# Mutating a minibinder against an Xre/MbcA/ParS-like antitoxin protein

The target is the antitoxin Xre/MbcA/ParS-like toxin-binding domain-containing protein from Paraburkholderia.

Target sequence: MTSHRSIDQTGEHTVDPLSAAIAAVMNGTEWVTAQTVGKRHAPEAANPFEVASRWTQDARIFAIELAGQTSYPAYLFDDTGHPIPEVAEILRVFAGYHPFRIASWFESTCSMLHGRRPREVLASDAAAVVAAAKDHVVGPVHG

Starting binder sequence: SSNTPEGRIRRAELLKKRADTLAEMRREHQALEDSGEATPEGIGELAQKYLKKLFAINQALKAV

Here is the predicted structure of the unmutated complex.
Amino acid sequence: MTSHRSIDQTGEHTVDPLSAAIAAVMNGTEWVTAQTVGKRHAPEAANPFEVASRWTQDARIFAIELAGQTSYPAYLFDDTGHPIPEVAEILRVFAGYHPFRIASWFESTCSMLHGRRPREVLASDAAAVVAAAKDHVVGPVHG
Amino acid sequence: SSNTPEGRIRRAELLKKRADTLAEMRREHQALEDSGEATPEGIGELAQKYLKKLFAINQALKAV
């Protein structure tokens, strides 16, 4: 009686949720290297790795290790190669979350966003994504 | 790429490695649940471990 199921009530193990989440994160967006982040931001910078490292350290973007390289989802950045400002607030809301959980949330359909994924809304309505993140961590339980 | 016998063998090997990797991940996931260690942090670390492996296999498949 101590085992709890976190799977929704419609499927009885027809889809392994973890495998689906990994596939969604891996395939749902472009993942770029620190070098690409730097080159898109400042093509002539002497050290193109520096800016991604600094933004990660400052919690303005997040990364996942892919194929031995630190990689960043492209949806974190605006058309000029800067982090979308609201990402920092989202990362504060998810303080303590493993980066994979954050990426999985960005890739999941969200009822507050009318069935869209947070990554799809971030560029056009970042405030709505912040609100969705806050709602996600509050949950239905107290405390 | 190549439709050579060697390329077909390599692709089959990579697809098997991918399937085996997914099966291994499912066993580790079940073990976390059975031990009560399927916390959000534990799941995240497991997912990161297997995302890294699966991404590398997919890159190798593209090269075949």

All structures and effects on binding described here are computed predictions, not measurements.

## p.Leu46Met + p.Ala47Leu

For p.Leu46Met + p.Ala47Leu, predicted binding is far worse than for the starting design. Both positions lie on the binder's second helix, where Leu46 rests against target Leu18 and Ala47 fits against target Ile22 and Phe100. The variant cannot be placed reliably on the target. Leucine may be too bulky for the alanine's space, but either mutation could be responsible, and neither is kept.

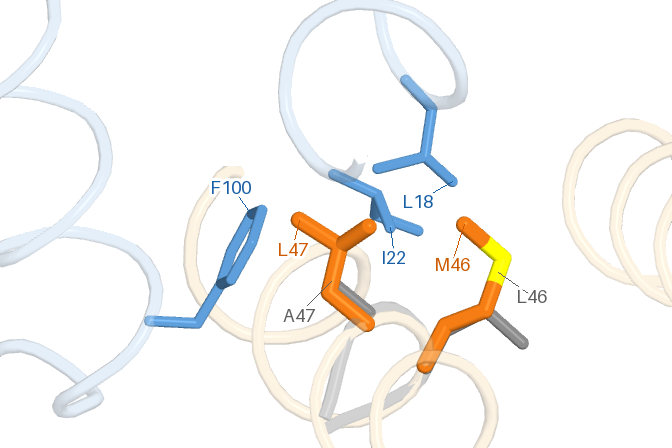
The p.Leu46Met + p.Ala47Leu variant is laid onto the earlier pose, with old side chains gray, new ones orange, and target Leu18, Ile22 and Phe100 blue. Dashes in these pictures mark polar contacts in a single prediction; the text goes by what most predictions agree on, which may be fewer bonds.

## p.Gly44Leu

Introducing p.Gly44Leu is predicted to raise binding. Gly44, on the binder's second helix, only grazes target His98 and Phe100, whereas leucine packs against target His98 and Arg101. The added nonpolar surface, perhaps with a steadier helix, seems to outweigh the packing lost between binder Arg26 and target Asp16 and between binder Pro40 and target Arg101. This becomes the best design so far.

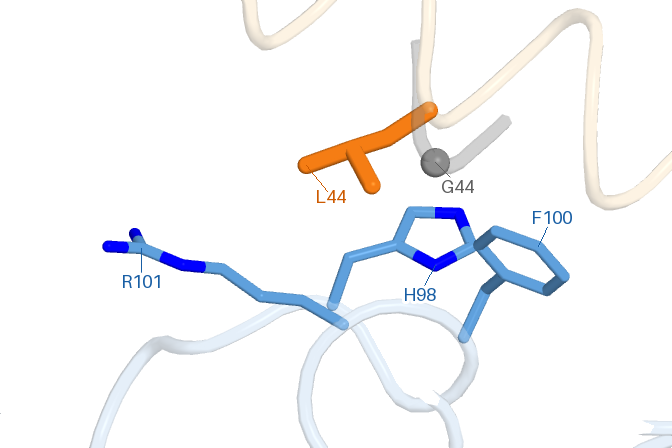
The p.Gly44Leu site is shown with target His98, Phe100 and Arg101.

## p.Leu51Phe + p.Phe55Asn

With p.Leu51Phe + p.Phe55Asn, binding is expected to be far worse than for the best design so far. On the binder's second helix, Leu51 sits among target Ile22, Met26, Ile64, Leu66 and Phe100, and Phe55 covers target Met26, Trp31, Leu66 and Ala67. The variant has no dependable binding mode and is dropped. Crowding at 51, a polar amide facing a hydrophobic patch at 55, or both could account for that.

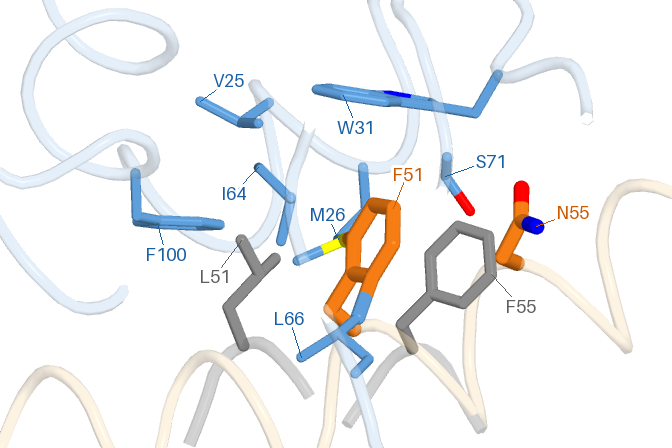
The p.Leu51Phe + p.Phe55Asn sites appear among target residues including Met26, Trp31, Ile64, Leu66 and Phe100.

## p.Pro40Phe

Predicted affinity falls steeply after p.Pro40Phe. Pro40, early in the binder's second helix, has no persistent target contact in this design, and the variant's placement is uncertain, so the contacts do not explain the loss. Proline stays.

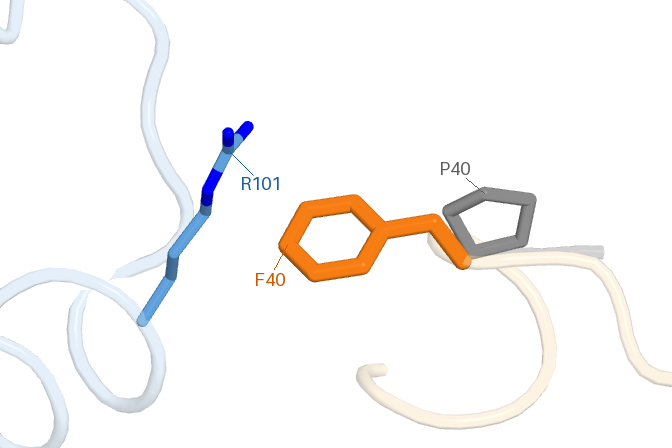
The p.Pro40Phe variant is laid onto the earlier pose beside target Arg101.

## p.Arg26His

In the case of p.Arg26His, modelled binding worsens. Arg26, on the binder's first helix, only brushes target Asp16, and histidine does the same. Arginine's positive charge may attract the aspartate even without close packing, which a mostly neutral histidine would do poorly. Arginine is retained.

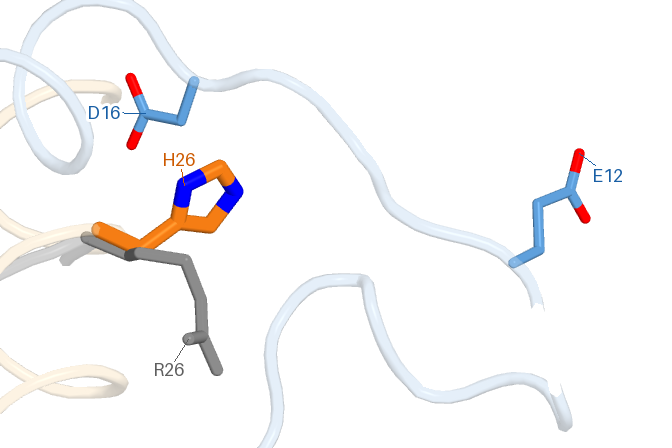
The p.Arg26His site is shown with target Glu12 and Asp16.

## p.Leu51Val

Introducing p.Leu51Val is predicted to lower binding greatly. Binder Leu51 reaches across target Ile22, Met26, Ile64, Leu66 and Phe100, and with valine no convincing complex emerges. Valine is still hydrophobic, but it is shorter and less suited to a helix, so this site probably needs leucine's reach and shape. The mutation is discarded.

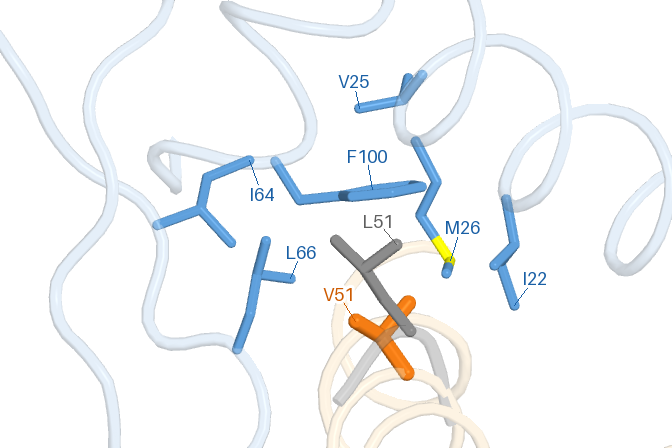
The p.Leu51Val site is shown amid target Ile22, Val25, Met26, Ile64, Leu66 and Phe100.

## p.Arg26Asp

Binding with p.Arg26Asp is expected to fall far below that of the best design so far. The binder's arginine lies lightly against target Asp16, while the aspartate variant finds no reliable position. Repulsion between like charges would explain why it fares worse than histidine. Arginine again stays.

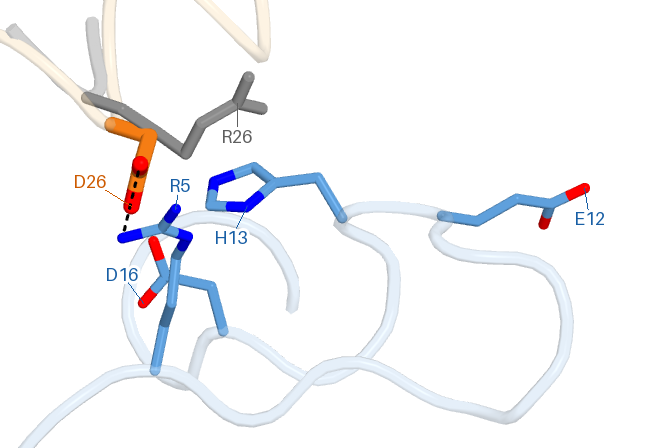
The p.Arg26Asp site appears with target Arg5, Glu12, His13 and Asp16.

## p.Phe55Trp + p.Asn58Gln

Computed affinity increases greatly following p.Phe55Trp + p.Asn58Gln. Binder Trp55 keeps the phenylalanine's contacts with target Met26, Trp31 and Leu66 but gives up Ala67. A turn along the second helix, binder Gln58 still leans on target Met26 and adds a hydrogen bond to target Asn27, plausibly because its amide reaches farther. The gain belongs to the pair, and both mutations are carried forward.

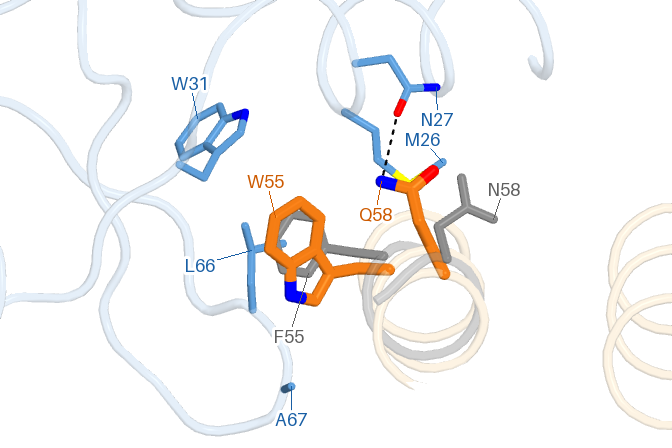
The p.Phe55Trp + p.Asn58Gln sites are shown with target Met26, Asn27, Trp31, Leu66 and Ala67.

## p.Ala47Gly + p.Trp55Phe

For p.Ala47Gly + p.Trp55Phe, predicted binding holds about level. Binder Ala47 packs against target Phe100, while glycine merely skims target Leu18, Ile22 and Phe100. Binder Phe55 recovers the contact with target Ala67. Elsewhere, binder Leu51 gains target Val25, binder Leu54 gains target Ile22, and binder Gln48 loses target His98. Either aromatic ring may therefore serve at 55, although the mutations could be offsetting each other. Neither is adopted.

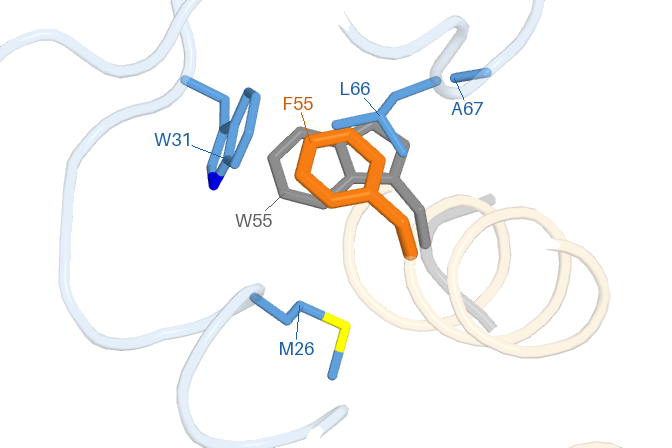
The p.Trp55Phe site is shown with target Met26, Trp31, Leu66 and Ala67.

## p.Leu22Ser

Introducing p.Leu22Ser is predicted to weaken binding sharply. Leu22, on the binder's first helix, makes only glancing contact with target Ser19, and serine has no lasting contact. So small a change at the interface hardly explains the result; the leucine may instead support the binder's own fold. It remains in place.

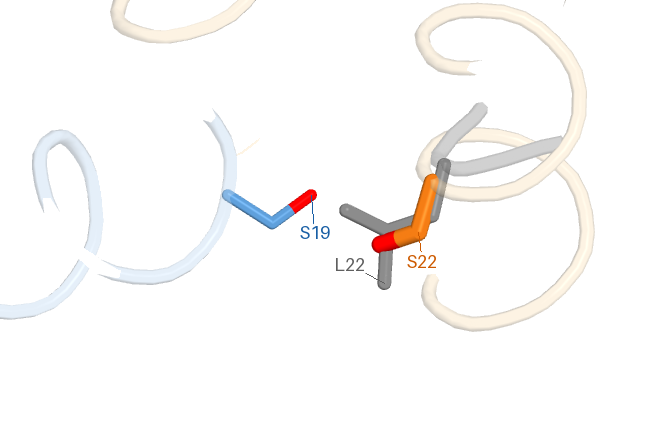
The p.Leu22Ser site appears beside target Ser19.

## p.Lys52Ser

With p.Lys52Ser, binding is expected to exceed that of the best design so far. Lys52, on the binder's second helix, lies against target Glu65, whereas serine forms a hydrogen bond to the backbone of target Ala67. Binder Gln48 also regains a hydrogen bond to the backbone of target Glu65, seen in the starting design, and binder Leu44 picks up target Phe100. A small polar side chain may let the helix settle better against this strand and loop. Serine is carried forward.

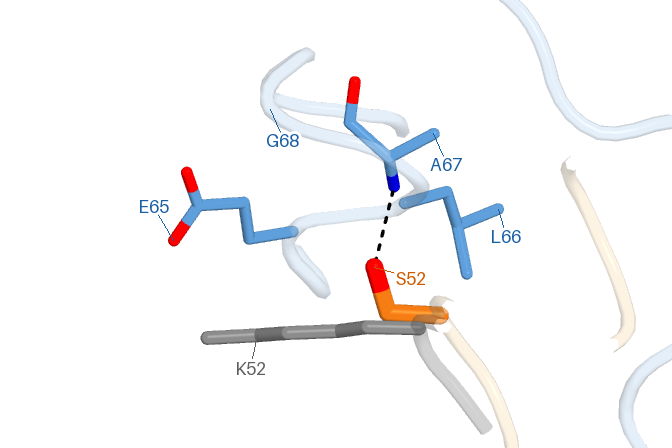
The p.Lys52Ser site is shown with target Glu65, Leu66, Ala67 and Gly68.

## p.Arg26Met + p.Ser52Leu

Predicted affinity drops heavily after p.Arg26Met + p.Ser52Leu. In the best design so far, binder Arg26 packs against target Asp16 and binder Ser52 bonds to the backbone of target Ala67; the variant yields no trustworthy arrangement. Methionine removes the charge and leucine replaces the hydroxyl with bulk, so either could do the harm. Both are dropped.

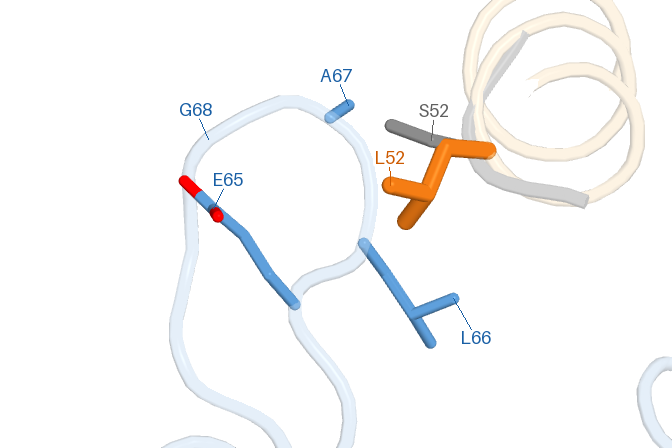
The p.Ser52Leu site is laid onto the earlier pose beside target Glu65, Leu66, Ala67 and Gly68.

## p.Ile43Leu + p.Leu44His

In the case of p.Ile43Leu + p.Leu44His, modelled binding is about unchanged. On the binder's second helix, position 43 loses a faint contact with target Leu18. Binder His44 keeps target His98 and Arg101 but lets go of Phe100, while binder Ala47 gains target Ile22. Histidine apparently covers much of the surface that leucine does. The pair is not taken up.

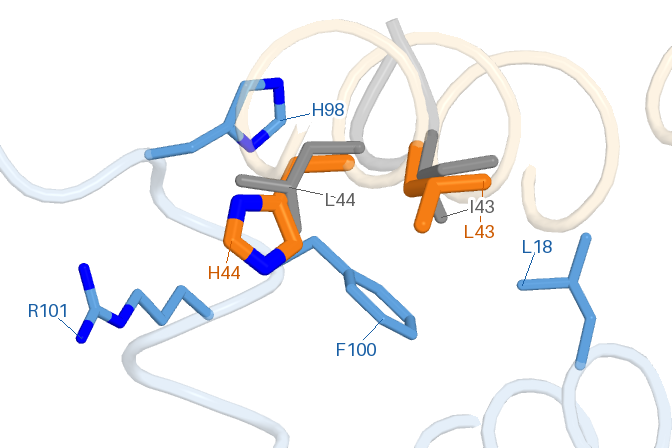
The p.Ile43Leu + p.Leu44His sites appear with target Leu18, His98, Phe100 and Arg101.

## p.Gln48Phe + p.Trp55Phe

Introducing p.Gln48Phe + p.Trp55Phe is predicted to reduce binding severely. On the binder's second helix, Phe48 lies against target Ile64, Glu65 and His98 but cannot make glutamine's hydrogen bond to the Glu65 backbone. Binder Phe55 keeps target Met26, Trp31 and Leu66, and binder Ala47 gains target Ile22. Since phenylalanine at 55 is tolerated in an earlier variant, the lost hydrogen bond is the likelier cause, though nothing isolates it. Neither mutation is kept.

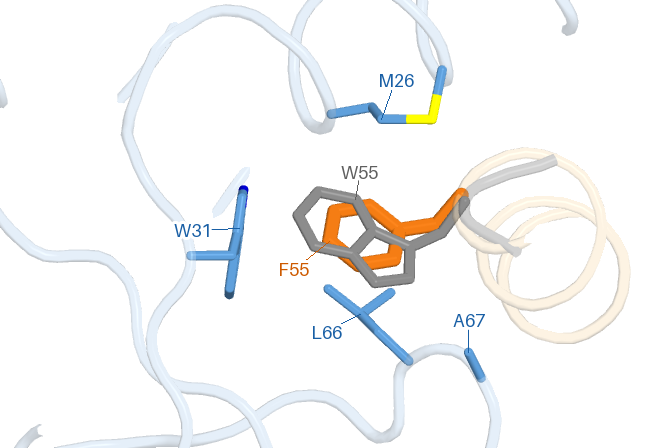
The p.Trp55Phe site appears with target Met26, Trp31, Leu66 and Ala67.

## p.Pro40Phe on the current design

Binding with p.Pro40Phe is now expected to roughly equal that of the best design so far. Binder Pro40 has no stable partner on the target, while phenylalanine rests on target Arg101 without evident benefit. The contrast with the earlier steep loss suggests that the effect depends on the rest of the binder. Proline is retained.

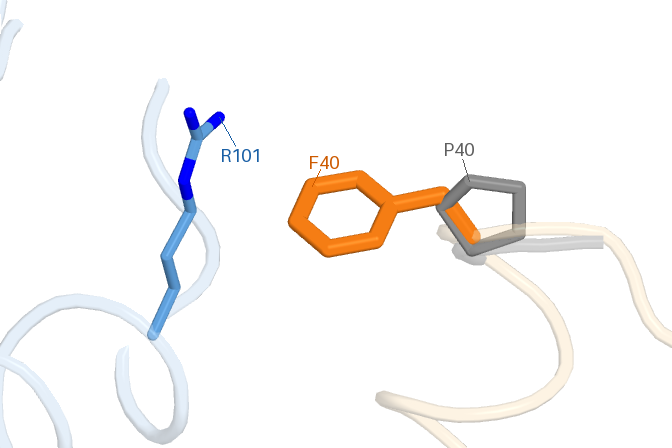
The p.Pro40Phe site is shown with target Arg101.

## p.Pro5Glu

Computed affinity is roughly maintained following p.Pro5Glu. At the start of the binder's first helix, neither proline nor glutamate engages the target consistently, which fits the lack of effect. The mutation is not adopted.

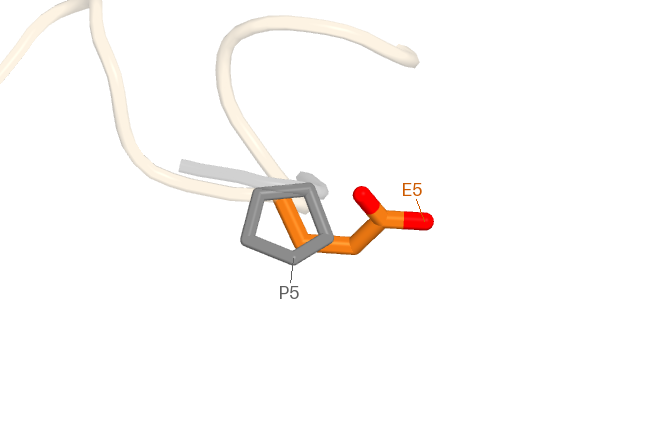
The p.Pro5Glu site has no target residue near enough to be drawn.

## The final design and what the target wants

The best design overall carries p.Gly44Leu + p.Lys52Ser + p.Phe55Trp + p.Asn58Gln. Its interface is modelled with confidence, and its predicted binding is far better than the starting design's.

Final binder sequence: SSNTPEGRIRRAELLKKRADTLAEMRREHQALEDSGEATPEGILELAQKYLSKLWAIQQALKAV

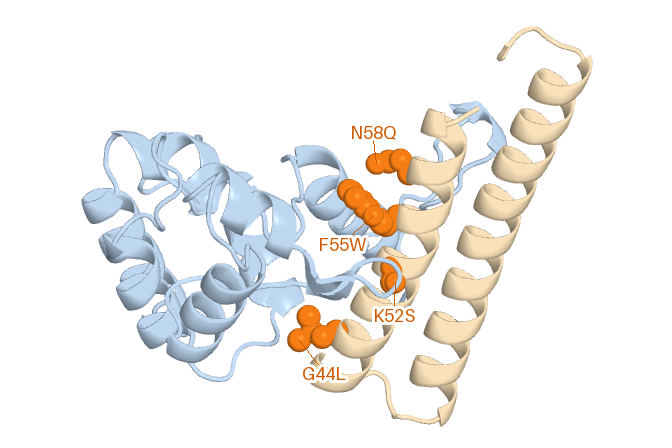
The whole final complex shows the target in pale blue, the binder in pale orange, and side chains that differ from the start as orange spheres.

The predictions favor a binder whose second helix lays well-fitted hydrophobic side chains across target Ile22, Met26, Trp31, Ile64, Leu66 and Phe100. That means leucine at binder position 51, an aromatic ring at 55 and probably a small residue at 47. Position 44 does better with a side chain large enough to reach target His98 and Arg101. Binder Met25, His29, Leu46 and Leu54 complete the packing, though none is tested alone.

Around this core, the favored binder residues are polar: Gln48 and Ser52 for the backbone of target Glu65 and Ala67, Gln58 for target Asn27, and a positive Arg26 near target Asp16. The evidence for Gln48 and Gln58 comes only from paired mutations.

The predictions argue against shortening binder Leu51, removing or reversing the charge at 26, and putting serine in place of binder Leu22, despite its marginal contact. Less certainly, they also disfavor bulky hydrophobic residues at 47, 48 and 52 and a small polar one at 55, while phenylalanine at 40 is neutral at best.